A minibinder for an integron gene cassette protein

The binder covers a largely helical surface of an integron gene cassette protein from Alphaproteobacteria, where nonpolar side chains lie among glutamates and arginines, with loops at the edges. Every structure and outcome here is computed, and none has been measured.

Target sequence: MNRSQSNAVFSANVVAIPAASARLMVFEPCHGWREAVMNRLEELVRLEFGWDGYRGVPVTLENATFALRMLEAVCGPNAEAPQIVPGASGDLQIEWHSLKGDIELHVRGPNSVHAWRHLVGKVEDGDNLELTNDFSAVAAWVKEQTEPNLAPATAAA

Starting binder, 89 residues: MSVKERLRELLEEVLEEYGGDDPEEVAEEAFEAVRERLEEYEDDDEYSISNYEIVKLHAEKKGRYFYFMGLYRNKKTGEKIPVFVRLRR

Co-folded model of the target and the binder:
């Protein structure tokens, strides 16, 4: 009987949507960048000590979780997924490189971010910001530099 | 259903039970609850997430959204499985 019912009972517990988590199922990634970012961050927290050929530690759970939270604030639905590169101390860098220029965010820790960007045709020193909890400037950079040229689609957000 | 999806769902179930506003306290309570739930699974050979233990759980909050990352490890192989959970309150 347990074998004949195991799919029904276990499927009801596993497959059935828990009442509270039904809200979570609605929020599954509807953005291509989110799935790519989550997969990459998961890779980076799985790194082994010495991954850089020296004393590199994996990206910390704190930095990975914060990075996703920050990217939810700076990436619109049409944003290009960034490249994410581990640092040796559990930190990470998030990068966009496009025909319009570059954006680089260095996450030293939650709410401790150095942001830099350069626009093609502008002074090479670029713009630098030290950010804690307001990433609206970076959201504007990401929209300007990485979003497709279909401006009316962004109004439908 | 993959082992990763089952581990994520276990974390989601536990997190639904803890409705505090402080992400650090919620993470601490949920960590212990997941650990206890996994110990209960030791006798379940057919759906063996019992081979895993939770080693860390971190939370962030922005507005009504909580962002969690849990790290599980296979007790026999050392394989690590990270999972994300995003909740709206």
């Amino acid at each position: 009987m347990n074998r004949s019912q195991s799919n029904a009972v276990f499927s009801a517990n596993v497959v059935a949507i828990p009442a509270a988590s039904a809200r979570l199922m609605v929020f599954e990634p509807c953005h291509g960048w989110r799935e790519a970012v989550m997969n990459r961050l998961e890779e980076l927290v799985r790194l082994e000590f010495g991954w850089d050929g020296y004393r590199g530690v994996p990206v910390t759970l704190e930095n990975a979780t914060f990075a996703l939270r920050m990217l939810e604030a700076v990436c619109g639905p049409n944003a290009e997924a960034p490249q994410i590169v581990p640092g040796a101390s559990g930190d990470l860098q998030i990068e966009w490189h496009s025909l319009k220029g570059d954006i680089e965010l260095h996450v030293r820790g939650p709410n401790s971010v150095h942001a830099w960007r350069h626009l093609v045709g502008k002074v090479e020193d670029g713009d630098n910001l030290e950010l804690t909890n307001d990433f609206s400037a970076v959201a504007a950079w990401v929209k300007e530099q990485t979003e497709p040229n279909l401006a009316p689609a962004t109004a439908a957000a | 259903m993959s082992v990763k999806e089952r581990l994520r769902e276990l974390l989601e179930e536990v997190l639904e039970e803890y409705g505090g506003d402080d992400p650090e306290e919620v993470a601490e309570e949920a960590f212990e609850a997941v650990r206890e739930r996994l110990e209960e699974y030791e006798d379940d050979d057919e759906y063996s997430i019992s081979n895993y233990e939770i080693v860390k759980l971190h939370a962030e909050k922005k507005g009504r959204y909580f962002y969690f990352m849990g790290l599980y490890r296979n007790k026999k192989t050392g394989e690590k499985i990270p999972v994300f959970v995003r909740l709206r309150r």

The binder faces the target mainly with three strands. Its M69 and F84 meet nonpolar residues including target L41, V45 and L61, while its K4, K56, E60 and R86 form salt bridges. Each candidate makes replacements in the template, the best binder so far, and is compared with it.

V83→H is predicted to bind much more weakly. Both side chains, on the third strand, only graze target E42, but the binder shifts and its M69 loses target A64. These contacts do not explain so large a loss.

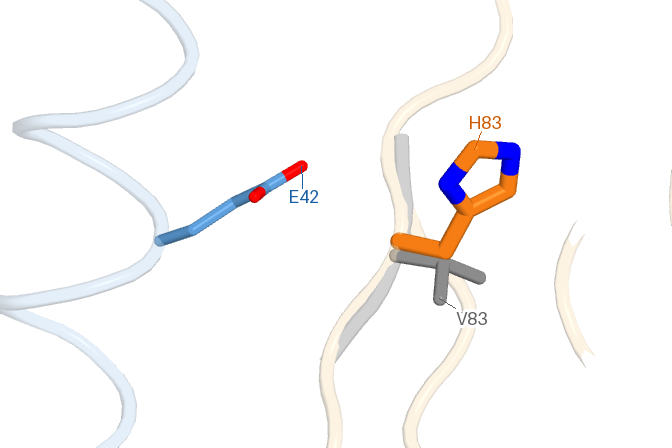
V83→H near target E42, with the old side chain gray, the new one orange and target residues blue. Here and below, any dashes link polar atoms that lie close in one sampled model; the text goes by what most predictions agree on, which may be fewer bonds.

Y47→D/K62→I/M69→H is far inferior by the score, and yields no reliable pose. In the template, loop residue Y47 has no lasting target contact, K62 lies against target R69, and M69 rests on target E42, V45, L61 and A64. A polar histidine may suit that mostly nonpolar patch poorly, though the three effects cannot be separated.

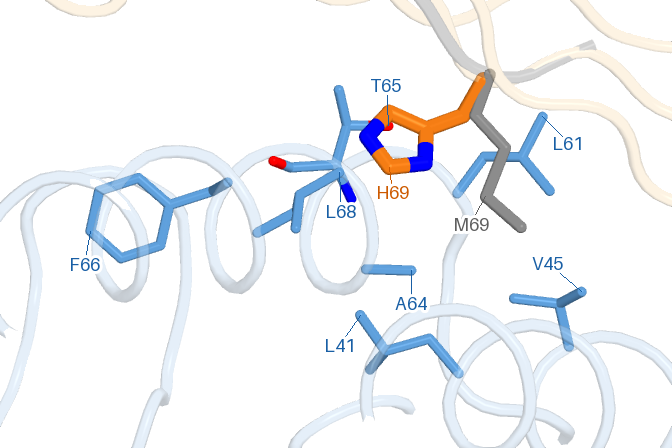
M69→H overlaid on the template's pose, with target L41, V45, L61 and A64.

With L71→E, predicted binding is much weaker and the binder cannot be placed with confidence. The leucine, on the second strand, touches target L61. A carboxylate there would probably give up water without finding a compensating partner.

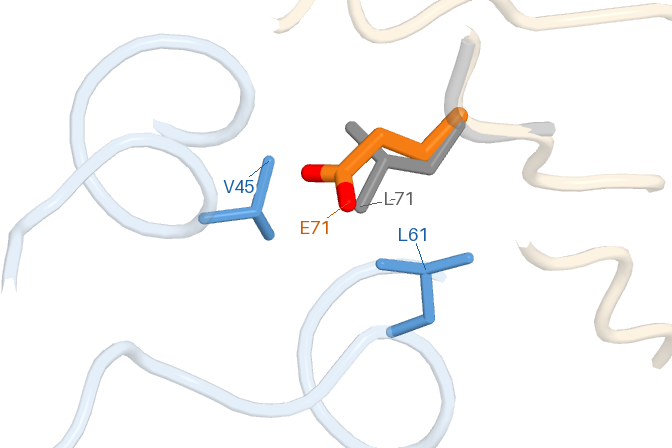
L71→E overlaid on the template's pose, with target V45 and L61.

P82→A is predicted to boost binding. The third-strand proline lies against target E42, V45 and R46, whereas alanine touches only E42. The binder shifts, its R8 gains a salt bridge to target E42, and its F84 gains a backbone hydrogen bond to the same residue. Removing the proline ring may let the strand settle more closely against the helix. This candidate becomes the template.

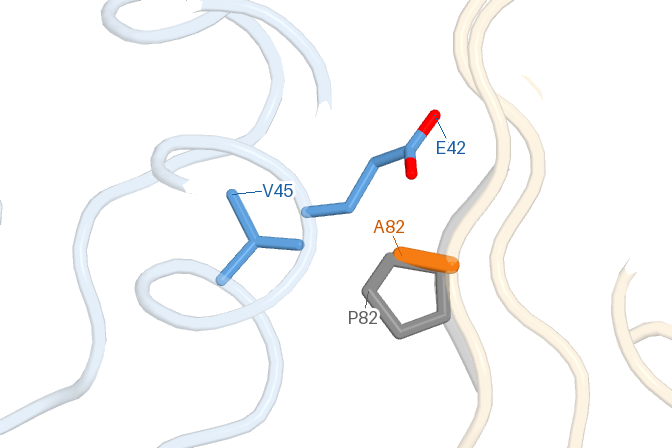
P82→A beside target E42 and V45.

K4→E/R37→L/K62→F is predicted to diminish binding sharply, leaving no dependable pose. Binder K4, on the first helix, pairs with target E42, so the charge reversal could turn attraction into repulsion. Binder R37 has no steady contact, and K62 sits against the like-charged target R69. No single replacement can be blamed.

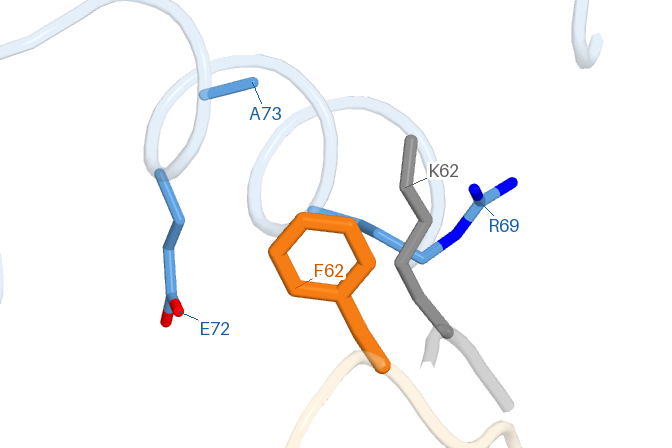
K62→F overlaid on the template's pose, with target R69, E72 and A73.

V55→I leaves predicted binding about the same. Neither side chain at this first-strand position holds a contact with the target, although binder K80 loses its hydrogen bond to the backbone of target L47. The template is retained.

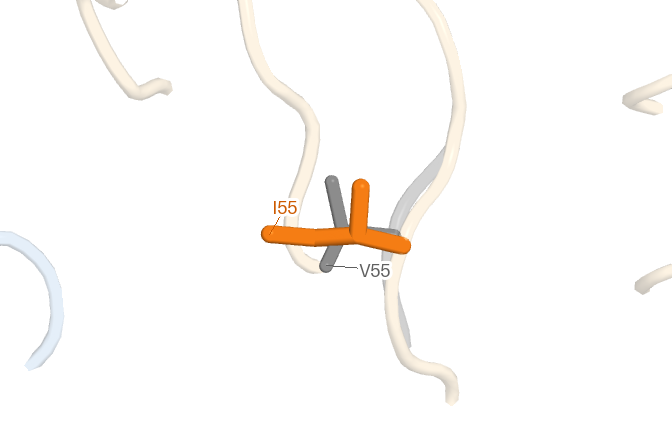
V55→I, with no target residue close enough to draw.

For M69→R, predicted binding is far weaker. Methionine on the second strand covers target V45, L61 and A64, but with arginine the binder docks differently, forming a salt bridge to target D102 and hydrogen bonds to the backbone of S98 and G101. The original patch seems unable to accommodate a charged side chain.

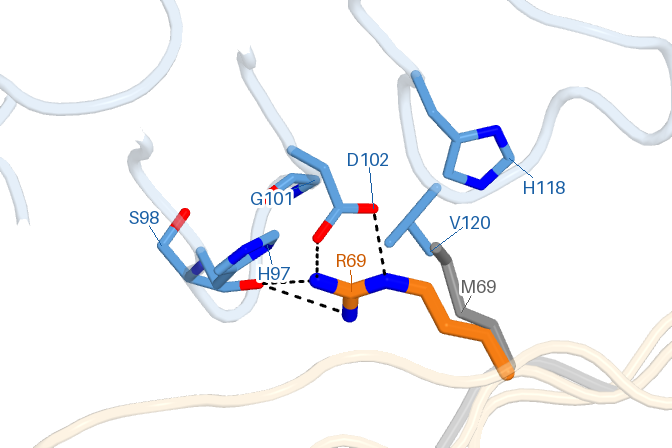
M69→R in the candidate's pose, with target S98, G101, D102 and V120.

H58→Y is inferior by the score. Tyrosine touches the same target residues as the first-strand histidine, L61, E62 and T65, but the binder moves and its K80 loses hydrogen bonds to target R46 and L47. The larger ring may push the sheet out of position.

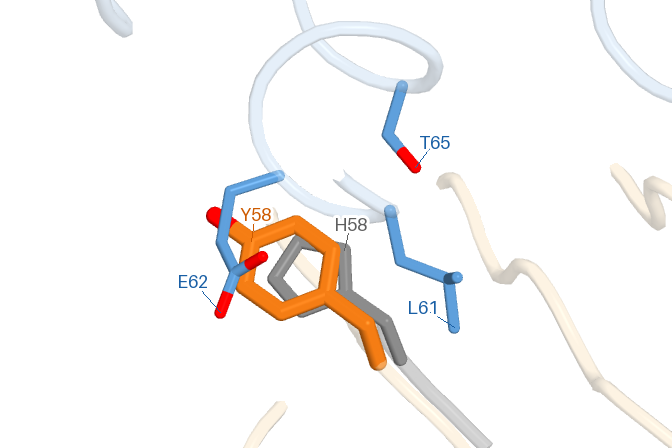
H58→Y against target L61, E62 and T65.

E60→K is predicted to bind far more weakly, and no convincing pose emerges. The first-strand glutamate touches target T65 and forms a salt bridge with target R69. Lysine removes that pairing and would bring a positive charge up to the arginine, a likely cause of the loss.

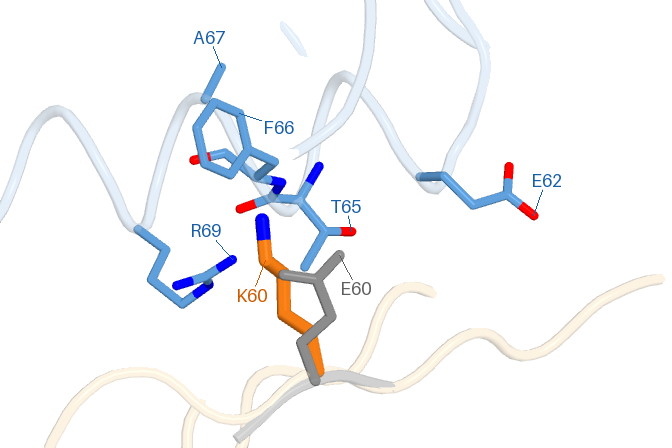
E60→K overlaid on the template's pose, with target T65, F66 and R69.

Y18→Q/F84→M/R86→H is predicted to bind more tightly. M84 keeps the phenylalanine's contacts, including target M38, L41 and L68. Binder R86 pairs with target E72 but lies close to the like-charged target R34; H86 hydrogen bonds to both, and also meets target F27 through packing and a backbone-to-backbone hydrogen bond. Loop residue Q18 just brushes target A22. As the pose shifts, binder Y65 and L87 reach target F27 and M25. Relief of repulsion and closer contact with this loop plausibly help, but no replacement is tested alone. All three carry forward into the new template.

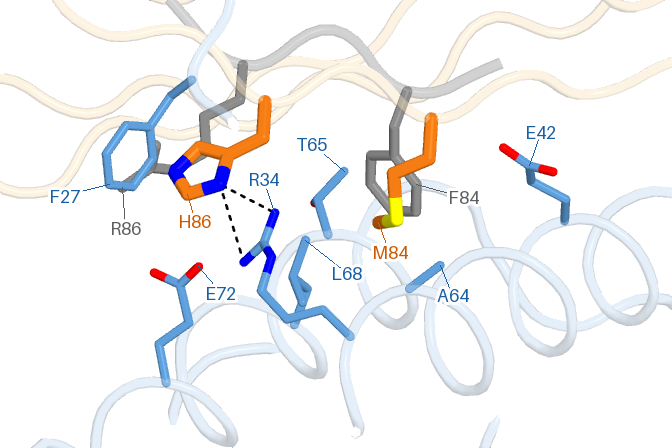
F84→M/R86→H among target F27, R34, E42, L68 and E72.

A82→K is predicted to diminish binding greatly, with no trustworthy pose. Alanine sits directly against target E42. Although lysine could in principle pair with that glutamate, the space seems too tight for it, which also fits alanine's advantage over proline.

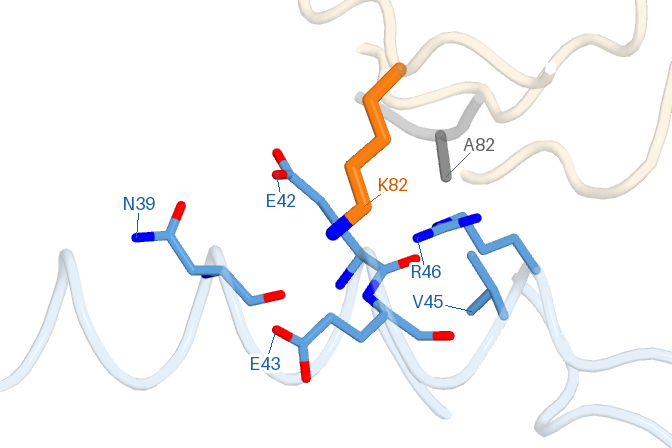
A82→K overlaid on the template's pose, with target E42, V45 and R46.

With E60→F, predicted binding is much weaker. The ring lies on target L68, R69 and E72, giving up the glutamate's salt bridge to R69 and its contacts with target T65 and F66. Binder K62 and Y67 also leave target R69. Together with the lysine result, this suggests that the negative charge itself matters.

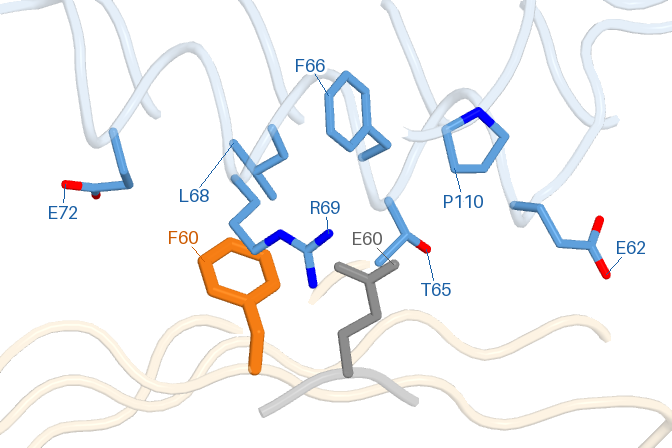
E60→F near target T65, F66, L68, R69 and E72.

R8→Y/E60→R/H86→R is greatly inferior by the score, and its placement is uncertain. It removes the salt bridges from binder R8 to target E42 and from binder E60 to target R69, and replaces the histidine that bonds to target R34 and E72. The reversal at position 60 echoes the lysine result, but any of the three may contribute.

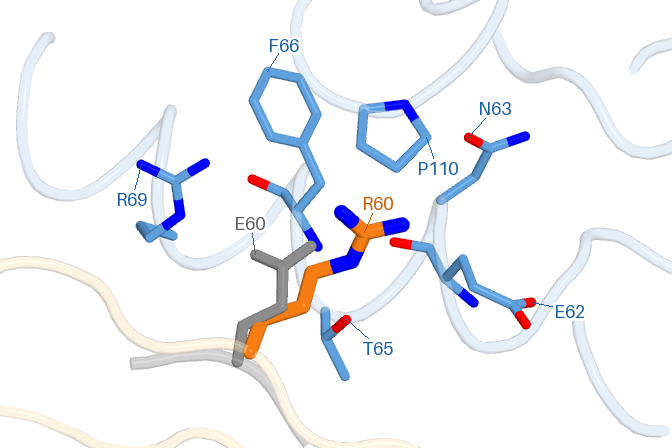
E60→R overlaid on the template's pose, with target T65, F66 and R69.

K56→Y is predicted to bind much more weakly. The first-strand lysine lies along target L61 and pairs with target E62, while tyrosine keeps no steady contact. The binder shifts, also losing contacts with target M25, F27 and L47, so the lysine may help hold the whole sheet in place.

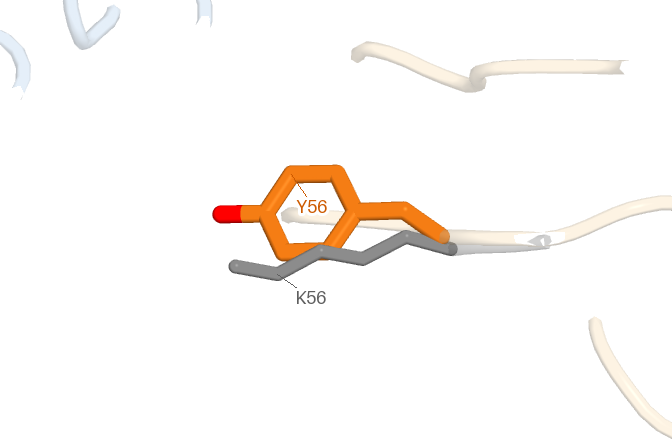
K56→Y, with no target residue near enough to draw.

H58→F/K61→I/Y65→E is predicted to diminish binding substantially. F58 keeps target L61 and E62 but loses T65. I61 loses the lysine's marginal contact with target R69, and E65 loses the tyrosine's packing on target F27. The phenylalanine fits the idea that a larger ring is awkward at position 58, though the other replacements could matter as much.

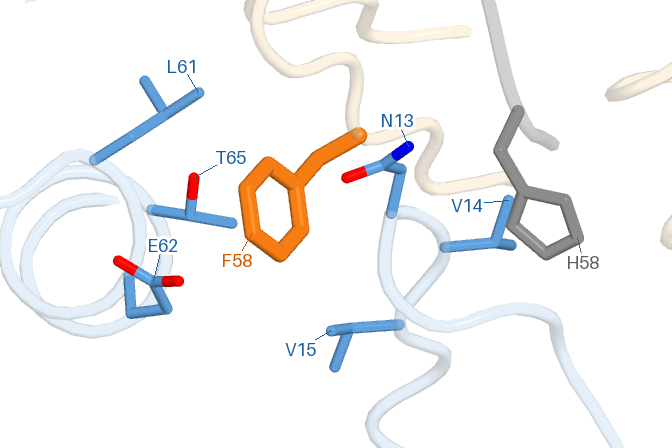
H58→F in the candidate's pose, with target L61, E62 and T65.

Q18→G is roughly level by the score. Glutamine skims target A22 and glycine skims target L24, while binder H86 loses its packing on target F27. This loop side chain appears to contribute little, and the template stands.

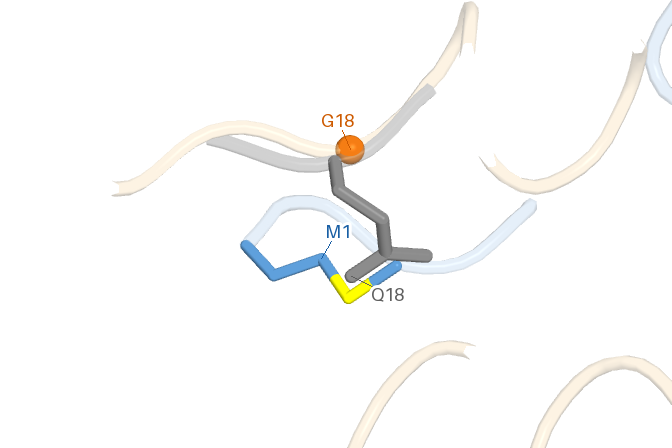
Q18→G with target M1.

The best design overall carries Y18→Q/P82→A/F84→M/R86→H. It is predicted to bind far more tightly than the starting binder, with a confidently modelled interface.

Final binder: MSVKERLRELLEEVLEEQGGDDPEEVAEEAFEAVRERLEEYEDDDEYSISNYEIVKLHAEKKGRYFYFMGLYRNKKTGEKIAVMVHLRR

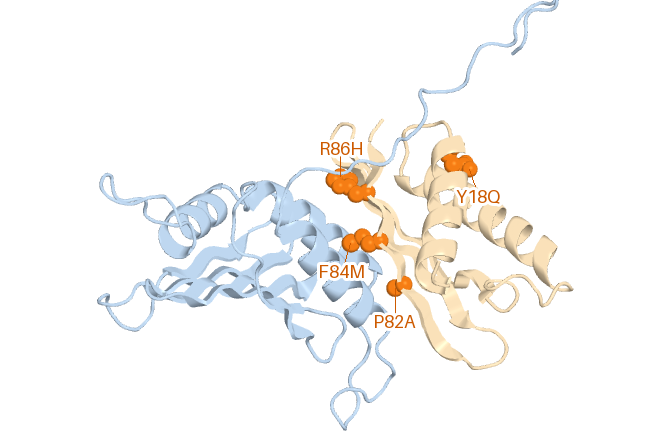
The final complex, with the target pale blue, the binder pale orange and side chains that differ from the start as orange spheres.

The predictions favor a nonpolar center, with binder M69 and M84 covering target M38, L41, V45, L61 and L68, a leucine at binder position 71, and a small residue at 82 against target E42. Around it they favor complementary charges: binder E60 for target R69, binder K56 for target E62 and, on less direct evidence, binder K4 and R8 for target E42. Histidine suits binder position 58 and, within the combination tried, position 86 between target R34 and E72, where the third strand goes on to pair with the loop at target M25 to F27. They disfavor charge at binder positions 69 and 71, proline or lysine at 82, histidine at 83, a larger ring at 58, and loss of the salt bridges at 56 and 60.